The target was a GCN5-related N-acetyltransferase from Marinomonas. Its site was a mostly helical surface where a phenylalanine, two leucines and a methionine formed a hydrophobic patch, bordered by acidic side chains and a loop asparagine.

Target sequence: MALNCVVRHAEFEDASAMLDIFRQCDPHSTLADRHHDINLLDVMDWLETTTDRHPIFMAERDQQVIAWCSLEAFYGLPAFDQACEISLYVLPQWQGQGVGKALLEHIIQHRQEIGFLHLVAYIYAGNDNSLCFFKANEFETWGKLPNIARSEERVEDVYLLGREFAEGLVE

Starting minibinder, 67 residues: MRMVFKNRDKFTEDEMRRVEEAVRRLARDVDPDKYAAYVYKVGPNRFRAALVDARGEVLMVLVIRLN

Co-folded model of the target and the binder:
């Protein structure tokens, strides 16, 4: 790794670190009483539902978790089984240092084992850093979802970015 | 205390019974009407029980190993 950063599968005990990183990265994450915010139990449920086809990976530096990413089912029908939604979160102080690329490259390197032909990312319109990151990694804008992200403090468009991998899956 | 086994297919009936017994023992000072135990199987004979209130707040996570 060019960053001296280790990528590994998530473990159940990563739930607190995952939640902390998520809350620092997601501007719509709030503890306001009017809406249910993502909490520790939600993250534990995410970890429990991971599979070989929908893994969660952690990035560590010096035994500290600094980032994580997940692959999830894109849509709940068999026709979409070879598409995954990717979510990627890097602690703010570690952004811009290649951590996100290390996570993405790990996923792509293991694409055949995981089993996807498409990755799809939903990116807040105001998140220029993430938009630039994915576009620099061969993702294209496939759509725009107007005003679909809503929280107590803000309403925001979401861009749907996607990447198709040319080589099929070997069975 | 109410028990919620996440992904019940991962558990045997014996495991559910033994984990419930362990949760009741380890959480005997916790109000059983205020909290529910959400149980996750994290490996062979290895379990975690999150004690969660009605608002979804986690009080603690119990580490349970059978054997």
């Amino acid at each position: 790794m060019a960053l001296n950063c280790v990528v590994r599968h998530a473990e159940f005990e990563d739930a607190s670190a995952m939640l902390d990183i998520f809350r620092q990265c997601d501007p719509h994450s709030t503890l306001a009483d009017r809406h249910h915010d993502i909490n520790l139990l939600d993250v534990m449920d995410w970890l429990e539902t991971t599979t070989d086809r929908h893994p969660i990976f952690m990035a560590e530096r010096d035994q500290q978790v600094i980032a994580w990413c997940s692959l999830e089912a894109f849509y709940g029908l068999p026709a979409f089984d070879q598409a995954c939604e990717i979510s990627l979160y890097v602690l703010p102080q570690w952004q811009g240092q290649g951590v996100g690329k290390a996570l993405l490259e790990h996923i792509i390197q293991h694409r055949q084992e995981i089993g996807f032909l498409h990755l799809v990312a939903y990116i807040y319109a105001g998140n220029d850093n993430s938009l630039c990151f994915f576009k620099a990694n061969e993702f294209e804008t496939w759509g725009k979802l107007p005003n679909i992200a809503r929280s107590e403090e803000r309403v925001e468009d979401v861009y749907l970015l996607g990447r198709e991998f040319a080589e099929g899956l070997v069975e | 205390m109410r028990m919620v086994f996440k992904n019940r297919d991962k558990f045997t009936e014996d495991e559910m019974r033994r984990v419930e017994e362990a949760v009741r023992r380890l959480a005997r000072d916790v109000d059983p009407d205020k909290y529910a135990a959400y149980v996750y199987k994290v490996g062979p004979n290895r379990f975690r029980a999150a004690l969660v209130d009605a608002r979804g707040e986690v009080l603690m996570v119990l580490v349970i190993r059978l054997n």

All structures and effects here came from comparing computed models, and none was measured.

At the start, the binder's strands laid Tyr38, Tyr40, Val42 and Val52 against target Phe12, Leu41 and Met44. Around them, binder Lys6, Lys10 and Arg48 formed salt bridges with target Asp45, Glu48 and Glu13, respectively.

## Mutant 1: Arg48Glu

Arg48Glu, applied to the starting design, yielded a far looser predicted binder. On the binder's third strand, Arg48 had rested against target Phe12 and paired with Glu13. Glutamate left no reliable pose, probably because it turned that attraction into repulsion.

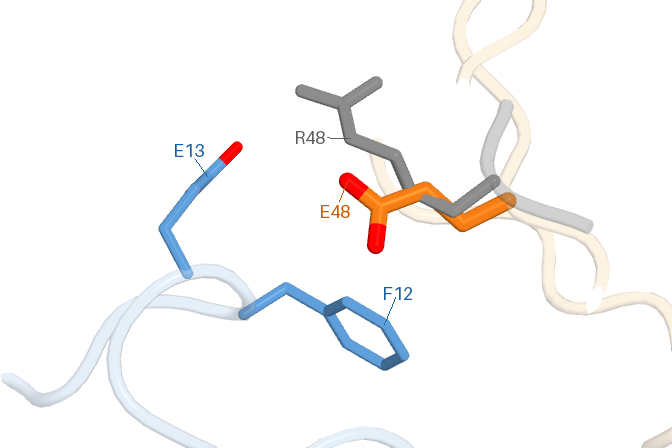
Arg48Glu beside target Phe12 and Glu13, with the old side chain gray, the new one orange and target residues blue. Each close-up shows one of several predicted models, with close polar atoms joined by dashes; some don't hold up in repeat predictions, and the text doesn't count them.

## Mutant 2: Tyr40Arg and Val58Ala

The binder bearing Tyr40Arg and Val58Ala was predicted to underperform the running best badly. Tyr40, on the second strand, had covered target Phe12, Leu41, Met44 and Glu48 and hydrogen-bonded to Asp45, while the binder's loop residue Val58 touched target Leu40. The mutant could not be placed confidently. Putting a charge on the patch and trimming a hydrophobic contact could both have hurt.

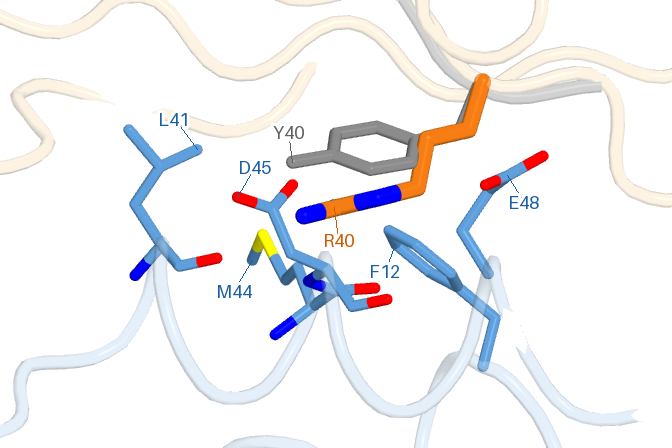
Tyr40Arg laid onto the earlier pose, with target Phe12, Leu41, Met44, Asp45 and Glu48.

## Mutant 3: Val61Lys

Predicted binding under Val61Lys was severely impaired. Val61, on the binder's fourth strand, had only grazed target Met44, yet lysine left the docking uncertain. A long, charged side chain may have been poorly tolerated so near the hydrophobic patch.

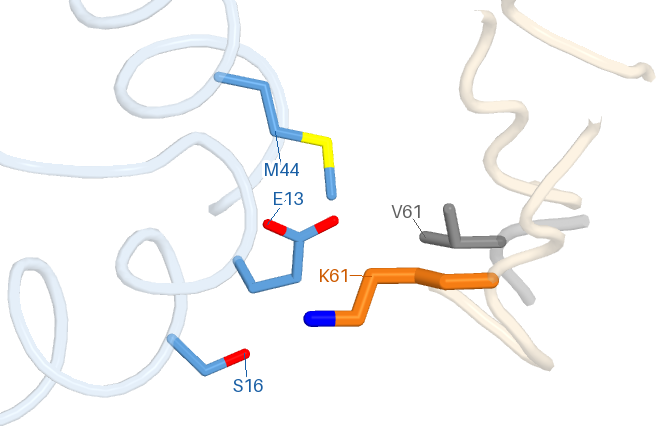
Val61Lys with target Glu13, Ser16 and Met44.

## Mutant 4: Tyr38His

The computed outcome for Tyr38His, compared with the running best, was a gain. Both rings packed against target Leu41 from the second strand. Elsewhere, binder Asn7 lost its hydrogen bond to target Glu48, and binder Tyr40 lost contact with target Leu41, so the contacts did not explain the improvement. His38 was carried forward.

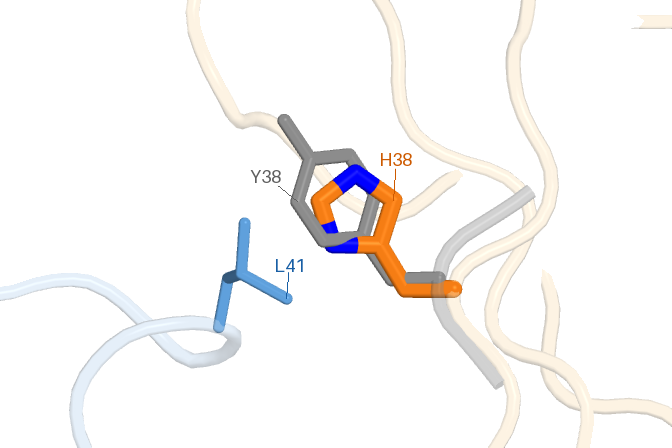
Tyr38His beside target Leu41.

## Mutant 5: Arg48Glu and Arg55His

The expected effect of Arg48Glu with Arg55His on affinity was strongly detrimental, and no dependable pose emerged. The binder's loop residue Arg55 had only brushed target Asn39. Arg48Glu, which removed the salt bridge to target Glu13, had already done great damage alone, so little could be concluded about histidine.

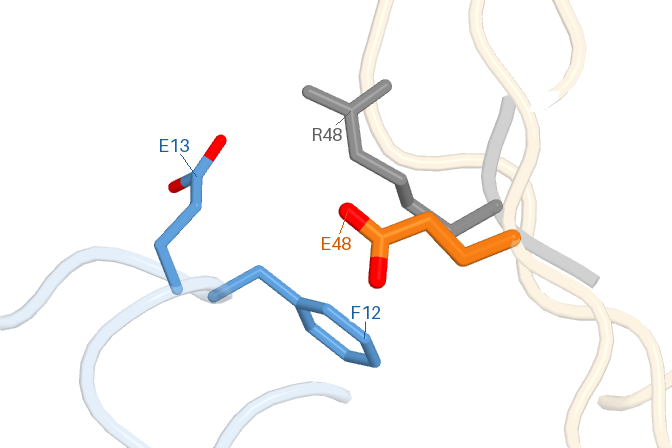
Arg48Glu with target Phe12 and Glu13.

## Mutant 6: Arg46Asp

Arg46Asp yielded a tighter predicted binder. Neither side chain at this third-strand position held a steady contact with the target. An effect on the binder's own charge balance or conformation was possible, but the contacts offered no explanation. Asp46 joined His38 in the running best.

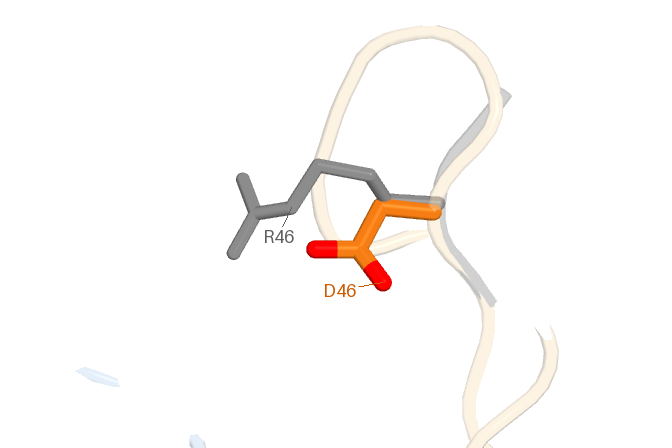
Arg46Asp, with no target residue close enough to draw.

## Mutant 7: Val58Phe

The binder bearing Val58Phe fell far short of the running best in the predictions. Valine had lain against target Leu40 and Leu41, whereas phenylalanine touched Leu40 and Met44. Binder Gly56 lost its backbone hydrogen bond to target Asn39, and binder Lys6 came off target Glu48. New contacts from binder Asn7 to target Glu48 and binder Tyr40 to target Asp45 did not compensate. The larger ring probably disturbed how the loop sat.

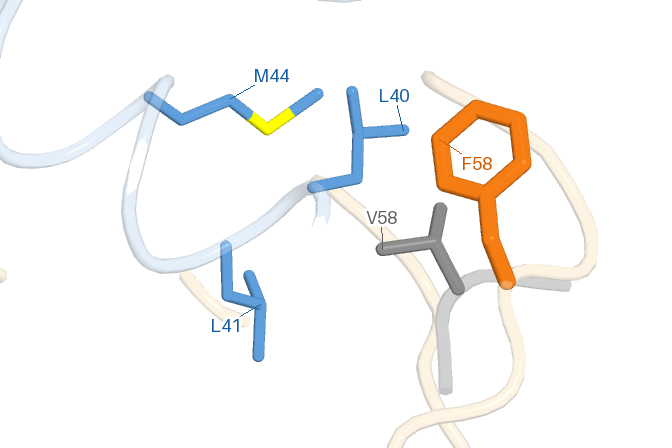
Val58Phe among target Leu40, Leu41 and Met44.

## Mutant 8: Gly56Glu

Modelled binding under Gly56Glu was preserved. The loop glycine had hydrogen-bonded to target Asn39 through its backbone. Glutamate also bonded to Asn39 and added packing against target Leu41, but it sat near the like charge of target Asp42, and binder Val58 lost its Leu41 contact. These effects may have cancelled, and Gly56 stayed.

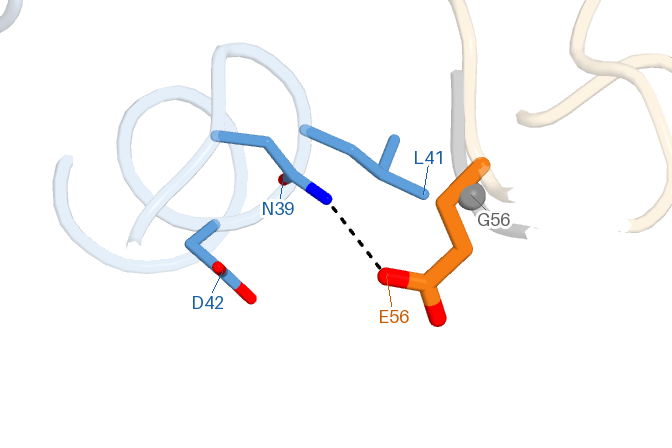
Gly56Glu with target Asn39, Leu41 and Asp42.

## Mutant 9: Ala50Glu

Against the running best, the predicted outcome for Ala50Glu was a heavy loss. Ala50, on the binder's third strand, had just reached target Met44. Glutamate gave no trustworthy pose, plausibly because it forced a larger, charged group against a nonpolar surface.

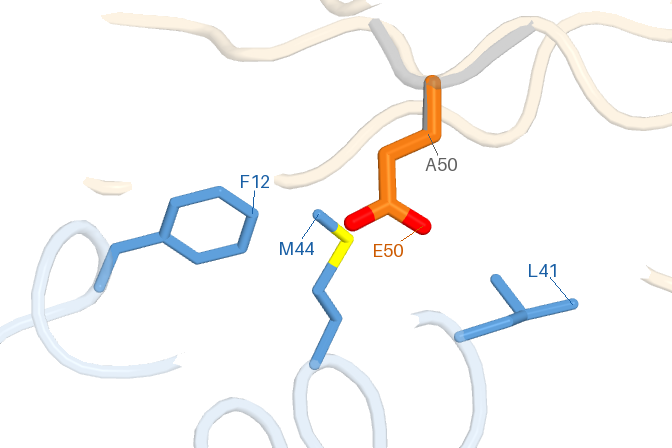
Ala50Glu laid onto the earlier pose, with target Phe12, Leu41 and Met44.

## Mutant 10: Glu20Asp

Glu20Asp had essentially no expected effect on affinity. Neither acid engaged the target consistently from the binder's first helix. Contacts from binder Gly56 to target Asn39 and binder Val58 to target Leu41 dropped out at no evident cost. The replacement was not kept.

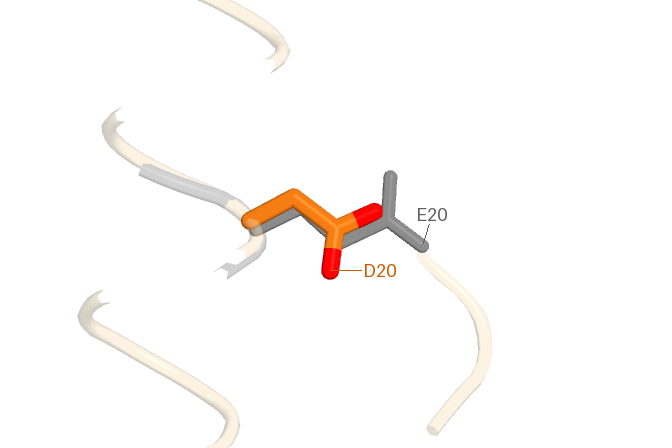
Glu20Asp, with no target residue near enough to show.

## Mutant 11: Glu57Tyr

Glu57Tyr yielded a binder predicted to be equivalent to the running best. The loop glutamate had skimmed target Asn39, and tyrosine found no lasting partner, suggesting that this side chain contributed little. Glu57 remained.

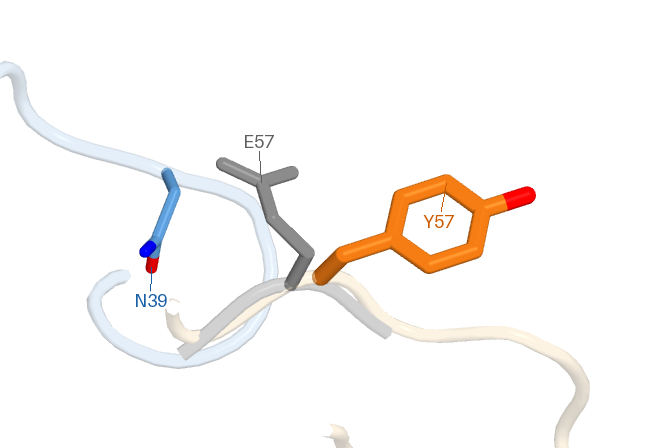
Glu57Tyr near target Asn39.

## Mutant 12: Ala50Arg

The binder bearing Ala50Arg was predicted to trail the running best by a wide margin. Where alanine had lightly touched target Met44, arginine left no convincing pose. Since both charges fared badly here, the likely problem was bulk or the burial of any charge.

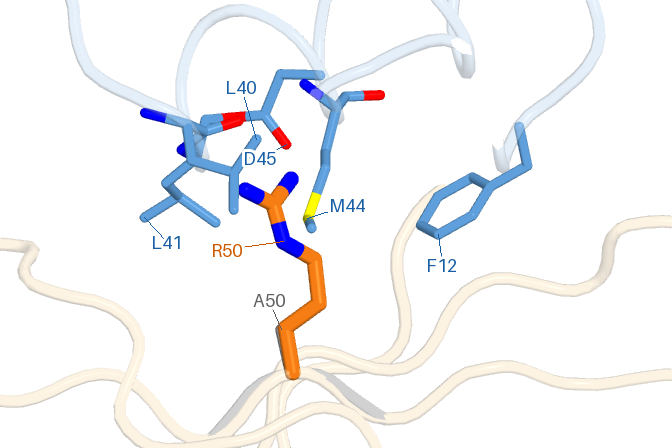
Ala50Arg laid onto the earlier pose, with target Phe12, Leu40, Leu41, Met44 and Asp45.

## Mutant 13: Tyr40Leu and Arg48Glu

Computed binding under Tyr40Leu and Arg48Glu was greatly impaired, with no reliable placement. The pair removed the binder's ring over target Phe12, Met44 and Glu48, its hydrogen bond to target Asp45, and the salt bridge to target Glu13. Arg48Glu alone could have accounted for the result, so tolerance for leucine remained unknown.

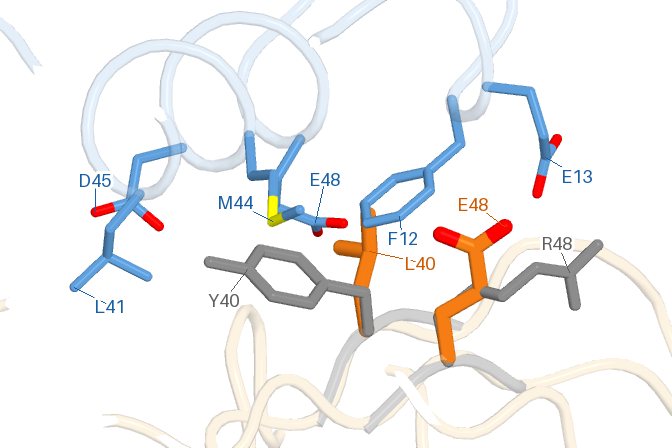
Tyr40Leu and Arg48Glu laid onto the earlier pose, with target Phe12, Glu13, Leu41, Met44, Asp45 and Glu48.

## Mutant 14: Lys10Arg and Met60Glu

The modelled outcome for Lys10Arg with Met60Glu was a loss relative to the running best. Arginine kept the loop's salt bridge to target Glu48, and fourth-strand position 60 had no stable target contact before or after. The contacts did not explain the decline, and neither replacement could be singled out.

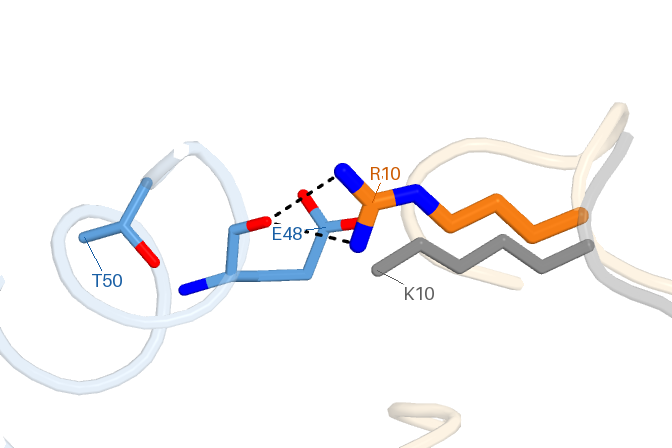
Lys10Arg with target Glu48 and Thr50.

## Mutant 15: Tyr40Phe

No appreciable effect on affinity was expected from Tyr40Phe. Phenylalanine still covered target Phe12, Met44 and Glu48 and picked up Leu41, but gave up the hydrogen bond to Asp45. Binder Lys6 and Val58 lost packing against target Glu48 and Leu41, respectively. The ring apparently mattered more than its hydroxyl, and the running best kept tyrosine.

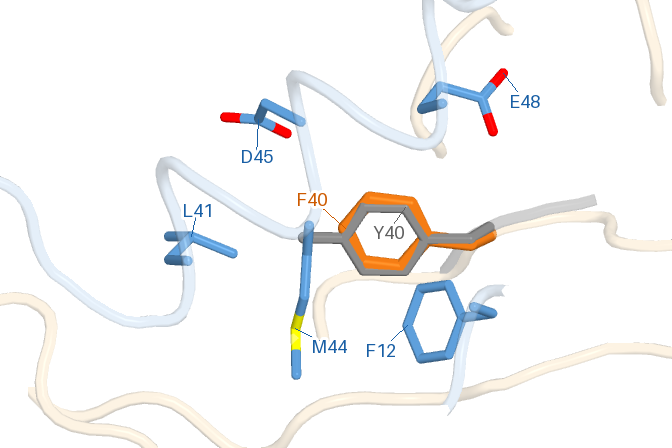
Tyr40Phe with target Phe12, Leu41, Met44, Asp45 and Glu48.

## Mutant 16: Asn7Tyr

Asn7Tyr yielded a looser predicted binder. The loop asparagine had made only glancing contact with target Glu48, while tyrosine lay against both Glu48 and Thr49. Binder Lys10 gained a hydrogen bond to the backbone of target Glu48, and binder Lys6 lost its packing on that residue. The added contacts brought no net benefit, for reasons that were unclear.

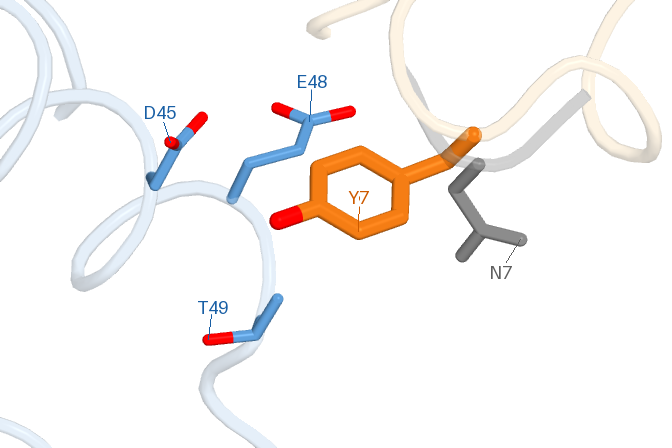
Asn7Tyr with target Asp45, Glu48 and Thr49.

## Mutant 17: Tyr40Gln

The binder bearing Tyr40Gln sharply underperformed the running best in the predictions and had no well-defined pose. Glutamine could offer hydrogen bonds, but lacked the broad face that tyrosine had presented to target Phe12, Met44 and Glu48. Together with the tolerated phenylalanine, this pointed to ring packing as the position's main contribution.

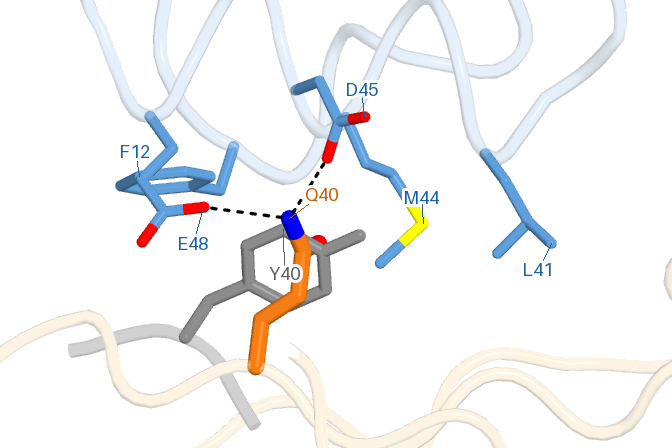
Tyr40Gln laid onto the earlier pose, with target Phe12, Leu41, Met44, Asp45 and Glu48.

## Mutant 18: Pro44Glu and Gly56Arg

Predicted binding under Pro44Glu and Gly56Arg was improved. Binder loop position 44 made no persistent target contact in either form. Arg56 kept the backbone hydrogen bond to target Asn39, packed against Leu41 and added a salt bridge to Asp42, although binder Lys6 lost its packing on target Glu48. Glutamate at 56 had also reached Leu41 without a gain, so charge complementarity was a plausible cause, but neither replacement was tested alone. Both were kept.

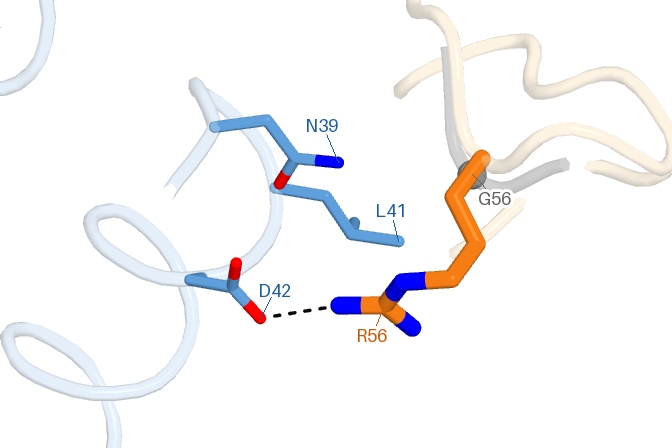
Gly56Arg with target Asn39, Leu41 and Asp42.

## The overall best and what the target favored

The best design carried Tyr38His, Pro44Glu, Arg46Asp and Gly56Arg. It ranked far above the start, with a confidently predicted interface.

Final sequence: MRMVFKNRDKFTEDEMRRVEEAVRRLARDVDPDKYAAHVYKVGENDFRAALVDARREVLMVLVIRLN

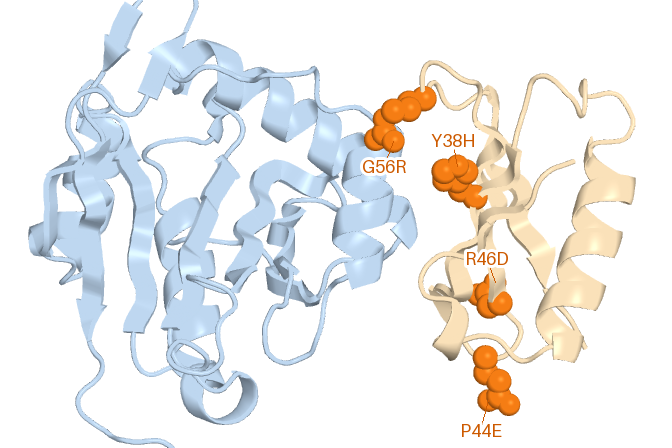
The final complex, with the target pale blue, the binder pale orange and side chains that differ from the start as orange spheres.

The predictions favored a hydrophobic center built on an aromatic ring, tyrosine or phenylalanine, at binder position 40 over target Phe12 and Met44. Compact binder side chains completed it: Val42 against target Phe12, Ala50 against Met44, Val52 against Leu41, and Val58 against Leu40 and Leu41. At binder position 38, histidine was preferred to tyrosine.

Around that center, the favored design met the target's acids with positive charges: binder Lys6 with target Asp45, Lys10 with Glu48, Arg48 with Glu13, and Arg56 with Asp42. The predictions argued against reversing the binder's charge at 48, swapping the ring at 40 for a polar chain, placing long charged residues at 50 or 61, and adding bulky rings at 7 or 58.